A phenylalanine in a surface loop, with a valine next to it and charged side chains nearby, marked the site addressed by a 74-residue helical minibinder. The target was the tyrosine-protein phosphatase domain of dual specificity protein phosphatase 1 from Arabidopsis thaliana.

Target sequence: VPSLIEQGLYLGSVAAASNKNVLKSYNVTHILTVASSLRPAHPDDFVYKVVRVVDKEDTNLEMYFDECVDFIDEAKRQGGSVLVHCFVGKSRSVTIVVAYLMKKHGMTLAQALQHVKSKRPVASPNAGFIRQLQDLEKSMQV

Starting binder: GPTVDDIFALADKVEDEDKRPILREFAEVLRRERDSLDGSQLRFLLSFFKEIFPDMPKKQANIVIAFIEGLINR

Folding the sequences together gives this model.
Amino acid sequence: VPSLIEQGLYLGSVAAASNKNVLKSYNVTHILTVASSLRPAHPDDFVYKVVRVVDKEDTNLEMYFDECVDFIDEAKRQGGSVLVHCFVGKSRSVTIVVAYLMKKHGMTLAQALQHVKSKRPVASPNAGFIRQLQDLEKSMQV
Amino acid sequence: GPTVDDIFALADKVEDEDKRPILREFAEVLRRERDSLDGSQLRFLLSFFKEIFPDMPKKQANIVIAFIEGLINR
Repeated sequence: VPSLIEQGLYLGSVAAASNKNVLKSYNVTHILTVASSLRPAHPDDFVYKVVRVVDKEDTNLEMYFDECVDFIDEAKRQGGSVLVHCFVGKSRSVTIVVAYLMKKHGMTLAQALQHVKSKRPVASPNAGFIRQLQDLEKSMQV
Repeated sequence: GPTVDDIFALADKVEDEDKRPILREFAEVLRRERDSLDGSQLRFLLSFFKEIFPDMPKKQANIVIAFIEGLINR
């Protein structure tokens, strides 16, 4: 079951990504897959962006933050919604959503992560991704 | 029949370091979400398991296959 993070933005696992009818009922039009091992379940029904990364501390996910944020913004600008997911929905996809909240709403890392955890309690980015989000936060400070 | 714990135990025996965490992720999704997964979702996960682990010995692969097929036929 996808977690509603904010209007137009959902977070989930591969299970959420495979349920076409539920996603359409939520007006999901775009799917952002953040996993090395997954393929689109419904390529004819949704607009996909696939970021092929593993959930390891030394994985560079920050190099994809801007293009992922742009993908989410484009979907919402078109009147649709985005599911951001990885396999489990704990780390890779959470990191992208946290980066989105920080960049688009000016949240601190602590605020964004707390908001995501309040909607999806299993959210727990790996330590390397936390460091990359801390770097993002520093780059946003004057 | 097989349990989700049997799948976690199998994952601990996967020697390919890149594939071991993938099977753990399968087990975690099945443990947490099996009651909400419908037949089409389970068939997708089963096909995906076979795609990722084509060379797994059949006795070991049948632990995962039988578990998922059991959920489909519940």

The binder's second helix lay across that pair, target Phe87 and Val88, while its third helix reached target Ser18 and the loop around Arg39. All structures and binding effects described here came from computation, and none was measured. Each candidate was made from the baseline, the best design up to that point, and compared with it.

## Candidate 1: position 29

The first candidate had asparagine in place of Val29, a helix 2 residue that nestled against target Val14, Phe87 and Val88. Predicted binding was reduced, and valine was kept. The variant could not be placed reliably on the target, probably because a polar amide was ill suited to burial among nonpolar side chains.

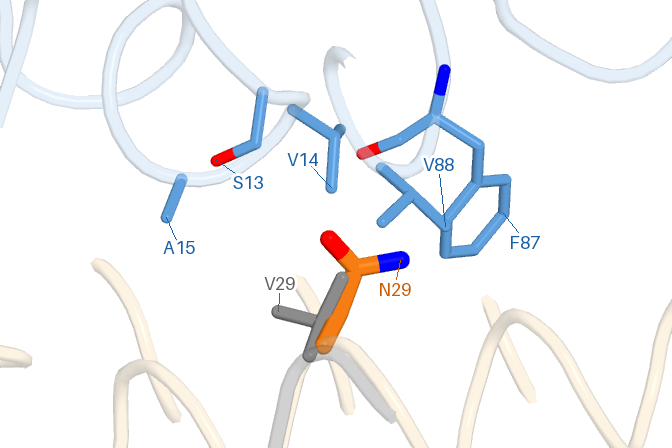
Asparagine in place of Val29, overlaid on the earlier pose, with the old side chain gray, the new one orange and target residues, including Val14, Phe87 and Val88, blue. These views use one predicted model apiece and draw its polar contacts as dashes; the text goes by what most predictions agree on, which may be fewer bonds.

## Candidate 2: positions 18 and 37

Glutamate in place of Asp18 came with methionine in place of Leu37. The aspartate, in helix 2, had formed a salt bridge with target Lys56, and the leucine, in a loop, had rested on target Ala15. Predicted binding was greatly improved, and both replacements entered the baseline.

Met37 still lay against the alanine, whereas Glu18 had no consistent partner. The contacts did not explain the gain, and neither replacement could be credited alone.

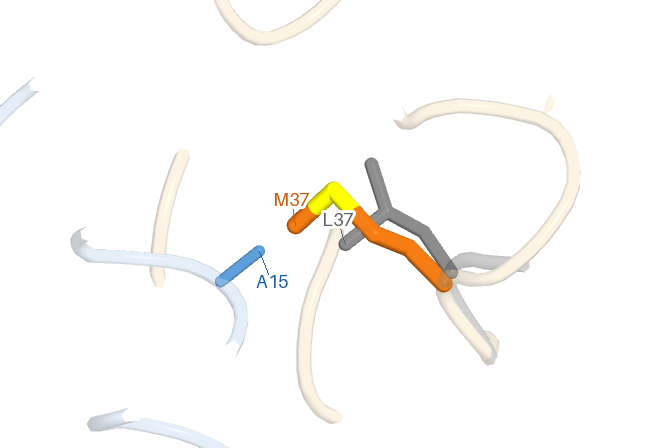
Methionine in place of Leu37, beside target Ala15.

## Candidate 3: position 26

Arginine in place of Phe26 altered a helix 2 residue that leaned on target Phe87. This was a poorer predicted binder and was set aside. It sat differently on the target, with Arg26 making no lasting contact, which suggested that a charged group could not stand in for nonpolar packing beside the target's ring.

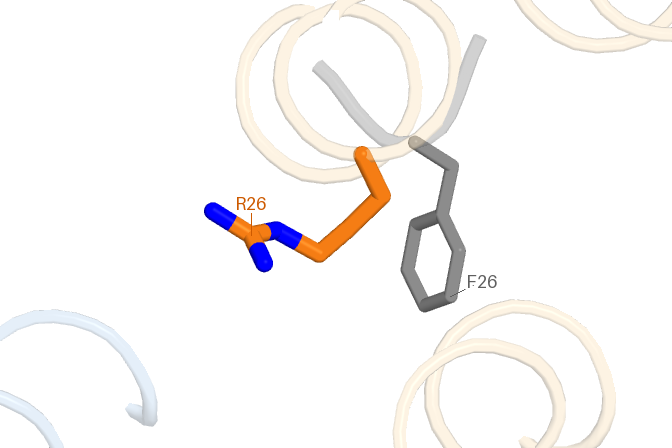
Arginine in place of Phe26, with the old binder overlaid on the new pose.

## Candidate 4: positions 44 and 51

Helix 3 received aspartate in place of Phe44 and arginine in place of Glu51. The phenylalanine had touched target Ser18 and Ala41, and the glutamate had paired with target Arg39. Predicted binding was sharply reduced, so neither was retained.

In a rearranged complex, Asp44 met target Ala15 and Arg51 hydrogen-bonded to target Ser18. Loss of the ring, reversal of the charge facing Arg39, or both could have been responsible.

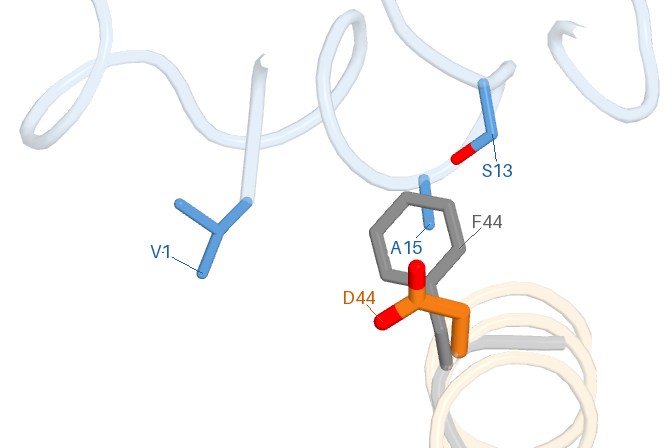
Aspartate in place of Phe44 near target Val1, Ser13 and Ala15, with the old binder overlaid on the new pose.

## Candidate 5: positions 21 and 38

This candidate carried arginine in place of Pro21, in helix 2, and asparagine in place of Asp38, in the following loop. Neither original residue had consistently touched the target. The result was a better predicted binder, which became the baseline.

Arg21 lay along target Lys56 despite their like charges, and Asn38 grazed target Asn19. Binder Glu17 gained a salt bridge to Lys56, while binder Gln41 lost its hydrogen bond to target Ser18 and binder Phe48 its contact with target Arg39. Removing a helical proline may have helped, although the replacements were not tested separately.

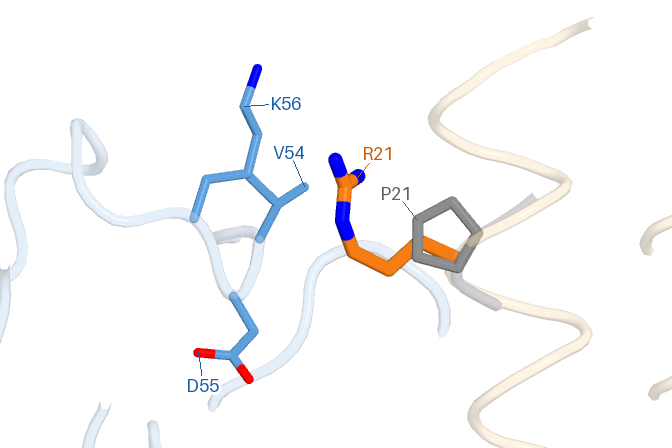
Arginine in place of Pro21, with target Val54, Asp55 and Lys56.

## Candidate 6: positions 25 and 33

Tyrosine in place of Glu25 was combined with lysine in place of Glu33, both in helix 2. Glu25 had lain over target Phe87 and Val88, near Asp55, and formed a salt bridge with target Arg92; Glu33 had hydrogen-bonded to target Ser13. A large reduction in predicted binding ruled the pair out. No dependable arrangement emerged, and the loss of either carboxylate was a plausible cause.

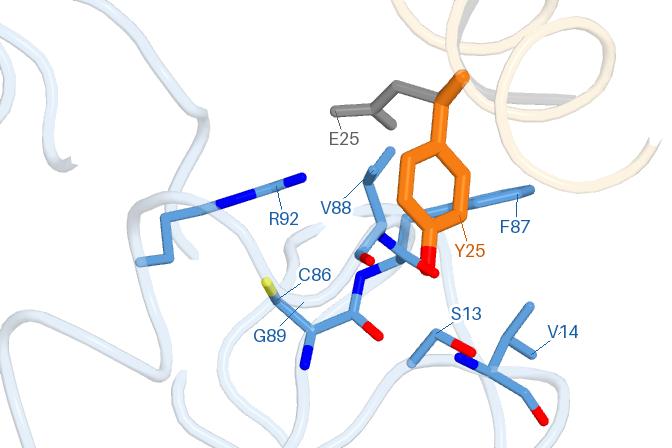
Tyrosine in place of Glu25, overlaid on the earlier pose near target Phe87, Val88 and Arg92.

## Candidate 7: position 18

Valine in place of Glu18 changed a side chain that, in the current baseline, hydrogen-bonded to target Ser36. The candidate was a far poorer predicted binder and was dropped. Its position on the target was uncertain. Valine's side chain could not make that bond, and its branching near the backbone may also have disfavored the helix.

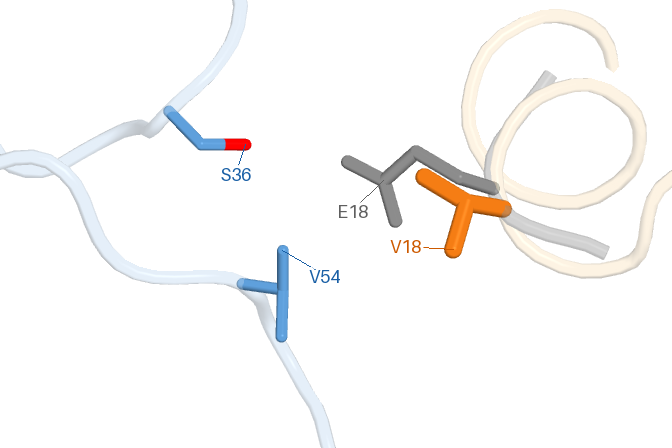
Valine in place of Glu18, overlaid on the earlier pose beside target Ser36 and Val54.

## Candidate 8: positions 33 and 47

Lysine in place of Glu33 appeared here with threonine in place of Ser47. The glutamate had bonded to target Ser13, while the serine, in helix 3, had only brushed target Arg39. Predicted binding was greatly reduced, and the baseline stood.

No reliable complex was obtained. Because Lys33 also occurred in candidate 6, suspicion fell on the charge reversal, but it was never examined alone.

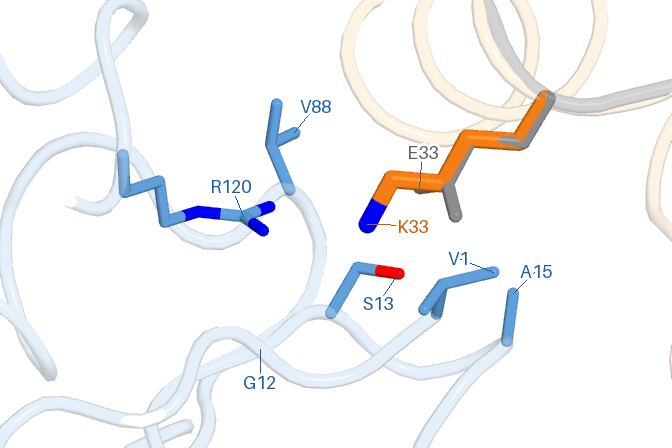
Lysine in place of Glu33, overlaid on the earlier pose near target Val1, Ser13 and Arg120.

## Candidate 9: position 48

With leucine in place of Phe48, helix 3 exchanged a ring that had contacted target Ser37, Leu38 and Phe87 for an aliphatic side chain. Predicted binding improved, and leucine was carried forward.

Leu48 settled against target Arg39. Binder Glu18 gained contact with target Val54, and binder Leu45 parted from target Val14. The smaller residue may have let the helices seat more comfortably.

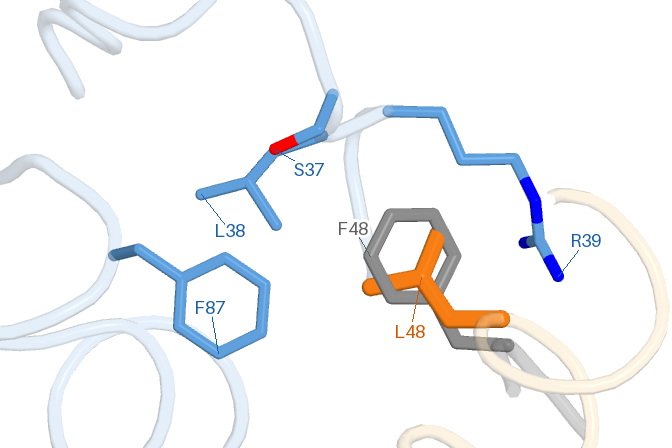
Leucine in place of Phe48, with target Ser37, Leu38, Arg39 and Phe87.

## Candidate 10: positions 29 and 44

Asparagine in place of Val29 was paired with tryptophan in place of Phe44. The valine had sat among target Val14, Phe87 and Val88, and the phenylalanine along target Arg39, Pro40 and Ala41. This much poorer predicted binder was not kept, and it had no well-defined placement. Asparagine had already been unfavorable by itself, so the tryptophan's share remained unclear.

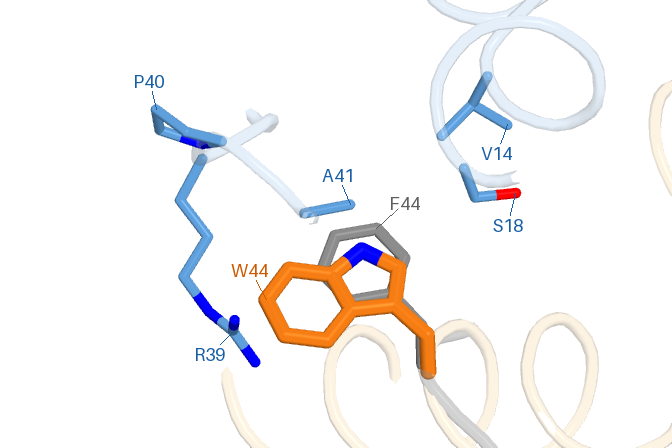
Tryptophan in place of Phe44, overlaid on the earlier pose by target Arg39, Pro40 and Ala41.

## Candidate 11: positions 18 and 28

Helix 2 took leucine in place of Glu18 and tyrosine in place of Glu28. Glu18 had engaged target Ser36 and Val54, while Glu28 had touched target Val88 and formed a salt bridge with target Lys90. Predicted binding was strongly reduced, and both glutamates stayed.

The binder adopted another orientation, with Leu18 on target Ala41 and Tyr28 lacking a regular partner. The lost polar contacts may have helped hold the helix in register.

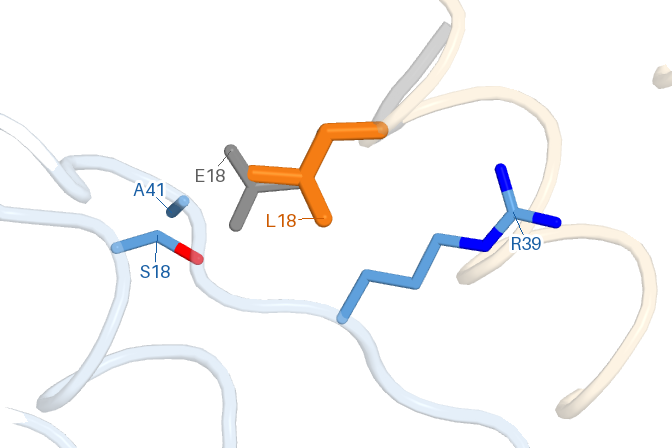
Leucine in place of Glu18 near target Ser18, Arg39 and Ala41, with the old binder overlaid on the new pose.

## Candidate 12: positions 21 and 32

The replacements were alanine in place of Arg21 and lysine in place of Arg32, both in helix 2. Arg21 had rested on target Asp55 and Lys56. Arg32 had hydrogen-bonded to the backbone of target Val88 and touched target Val122, close to the positive Arg120. Predicted binding was essentially unchanged, and the baseline was retained.

Ala21 had no stable contact, Lys32 just reached Val122, and binder Leu45 returned to target Val14. Both arginines seemed dispensable, so the gain in candidate 5 probably had not depended on Arg21's own contacts.

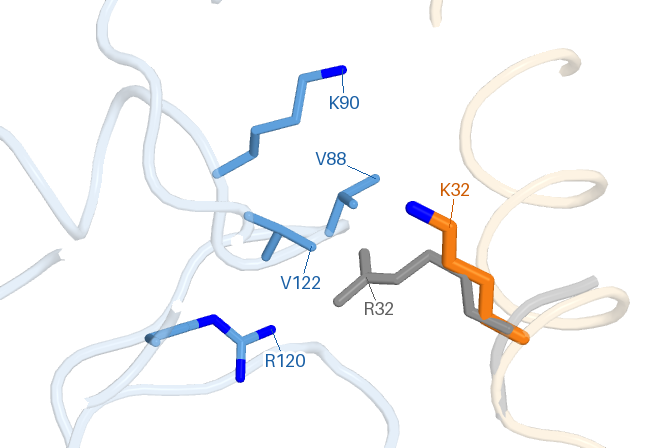
Lysine in place of Arg32, with target Val88, Lys90, Arg120 and Val122.

## Candidate 13: position 26

Valine in place of Phe26 shortened the side chain resting on target Phe87. The candidate was a comparable predicted binder and did not displace the baseline. Val26 still touched the ring, and binder Phe44 added contacts with target Val14 and Ser18. Taken with the arginine variant, this suggested that nonpolar character mattered more here than aromaticity.

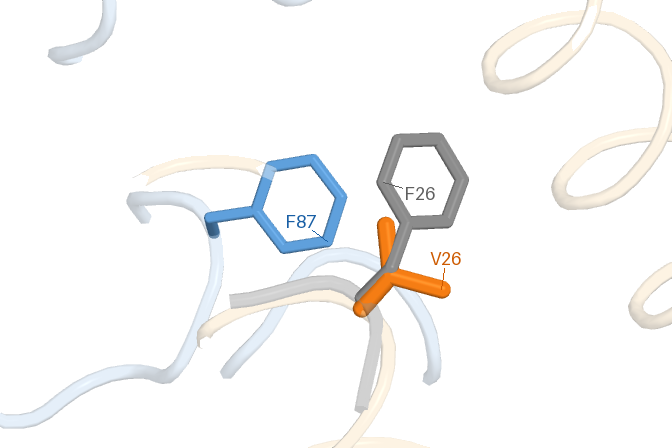
Valine in place of Phe26, beside target Phe87.

## Candidate 14: position 48

Glutamine in place of Leu48 put an amide where leucine had met target Arg39. Predicted binding stayed about level, and leucine remained.

Gln48 touched target Leu38 and hydrogen-bonded to the backbone of Arg39. Binder Phe44 and Leu45 both reached target Val14, with Phe44 also meeting target Ser18. The position apparently accepted a medium-sized side chain of either polarity.

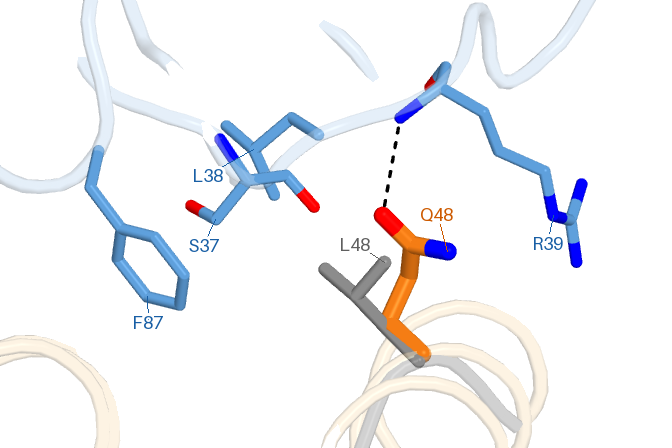
Glutamine in place of Leu48, with target Ser37, Leu38, Arg39 and Phe87.

## Candidate 15: position 32

Lysine in place of Arg32, the partner of target Val88 and Val122, was next tested alone. It left predicted binding about the same and was not adopted. Lys32 lay near the like-charged target Lys90 without the arginine's backbone hydrogen bond, and binder Leu45 regained target Val14. That bond appeared to add little overall.

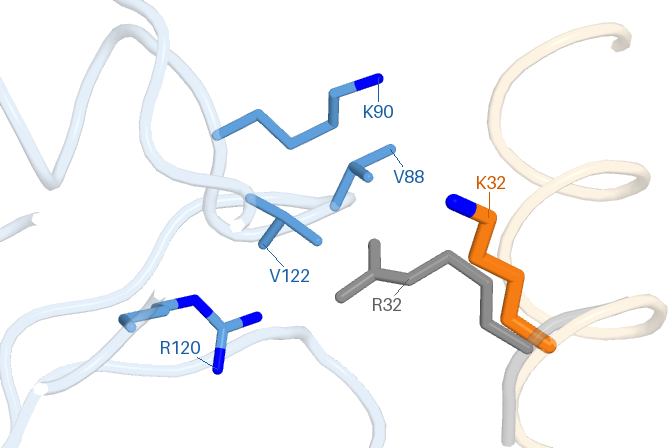
Lysine in place of Arg32, among target Val88, Lys90, Arg120 and Val122.

## Candidate 16: position 25

Isoleucine in place of Glu25 changed the residue that covered target Phe87 and Val88 and paired with target Arg92. Predicted binding was greatly reduced, and glutamate was kept.

The variant found no convincing seat on the target. As with tyrosine earlier, an uncharged side chain could not supply the salt bridge, which probably outweighed any repulsion between the glutamate and target Asp55.

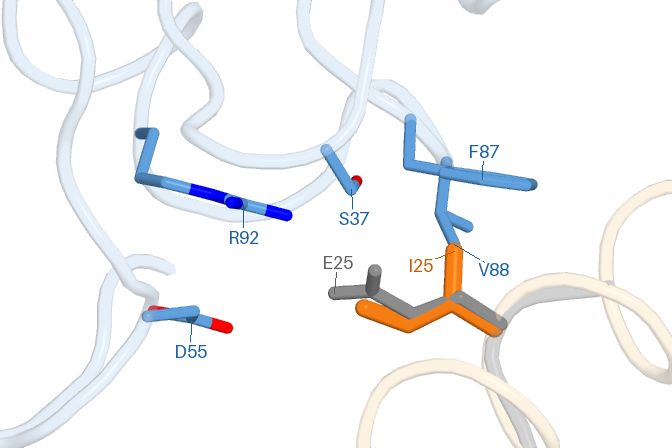
Isoleucine in place of Glu25, overlaid on the earlier pose near target Asp55, Phe87, Val88 and Arg92.

## Candidate 17: position 28

Aspartate in place of Glu28 took one methylene from the side chain that met target Val88 and Lys90. There was no appreciable change in predicted binding, and the baseline stood.

Asp28 preserved both the packing and the salt bridge, so either acid seemed long enough. Binder Arg32 left target Val122 and approached Lys90, while binder Leu45 touched target Val14.

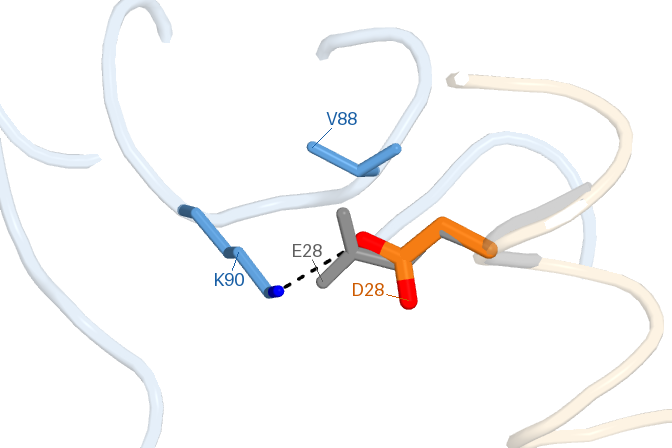
Aspartate in place of Glu28, with target Val88 and Lys90.

## Candidate 18: positions 32 and 48

Phenylalanine in place of Arg32 accompanied tryptophan in place of Leu48. The arginine had engaged target Val88 and Val122, and the leucine target Arg39. The pair gave a poorer predicted binder and went no further.

Phe32 made no persistent contact, whereas Trp48 hydrogen-bonded to the backbone of target Ser37 and pressed on target Leu38 and Phe87. Binder Leu45 gained target Val14, but binder Glu33 lost its bond to the backbone of target Val1. A penalty for bulk at position 48 would fit the earlier preference for leucine over phenylalanine, though Phe32 could also have contributed.

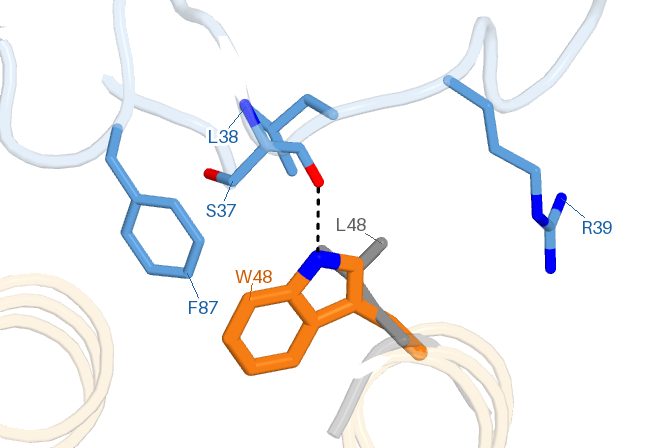
Tryptophan in place of Leu48, with target Ser37, Leu38, Arg39 and Phe87.

## Candidate 19: positions 12 and 32

Tyrosine in place of Asp12, a helix 1 residue with no regular target partner, came with leucine in place of Arg32, the neighbor of target Val88 and Val122. Predicted binding was effectively unchanged, and neither was adopted.

Tyr12 stayed out of steady contact, and Leu32 lay on Val122. Binder Glu33 gained a salt bridge to target Arg120, and binder Phe44 reached target Val14 and Ser18. These gains may have offset contacts lost by binder Glu18, Val29 and Glu33 itself.

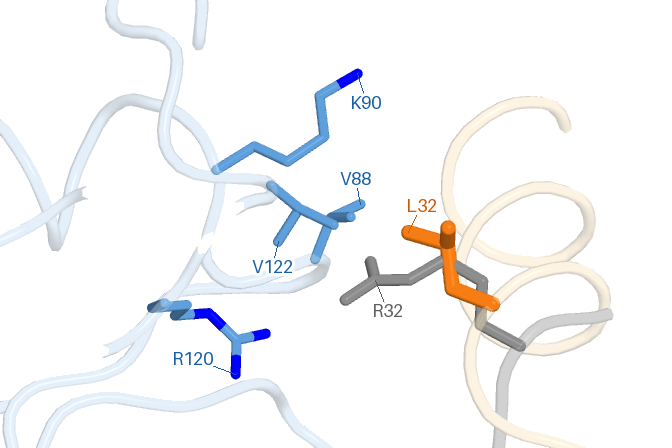
Leucine in place of Arg32, with target Val88, Lys90, Arg120 and Val122.

## The design and its site

Candidate 9 was the best overall, a far better predicted binder than the start, with a confidently modelled interface. It differed from the start by Glu18, Arg21, Met37, Asn38 and Leu48.

Final binder: GPTVDDIFALADKVEDEEKRRILREFAEVLRRERDSMNGSQLRFLLSLFKEIFPDMPKKQANIVIAFIEGLINR

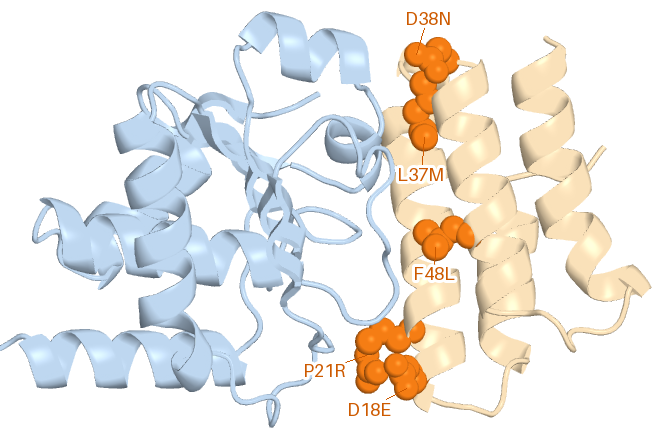
The final complex, with the target pale blue, the binder pale orange and the side chains that differ from the start as orange spheres.

The predictions favored a helix 2 that covered target Val14, Phe87 and Val88 with nonpolar residues: valine at binder position 29, and phenylalanine or valine at 26. Around these they favored acids, with Glu25 facing target Arg92, Glu18 reaching target Ser36, and glutamate or aspartate at 28 facing target Lys90. Support for Glu33 at target Ser13, and for Phe44 and Glu51 along the target's Arg39 loop, was less direct because it came only from paired replacements, as did that for binder Met37 and Asn38.

At binder position 48, the predictions preferred leucine or glutamine to an aromatic ring, while position 21 tolerated alanine and position 32 lysine or leucine. They argued most directly against an amide at 29, a positive charge at 26, and branched nonpolar residues in place of the glutamates at 18 and 25.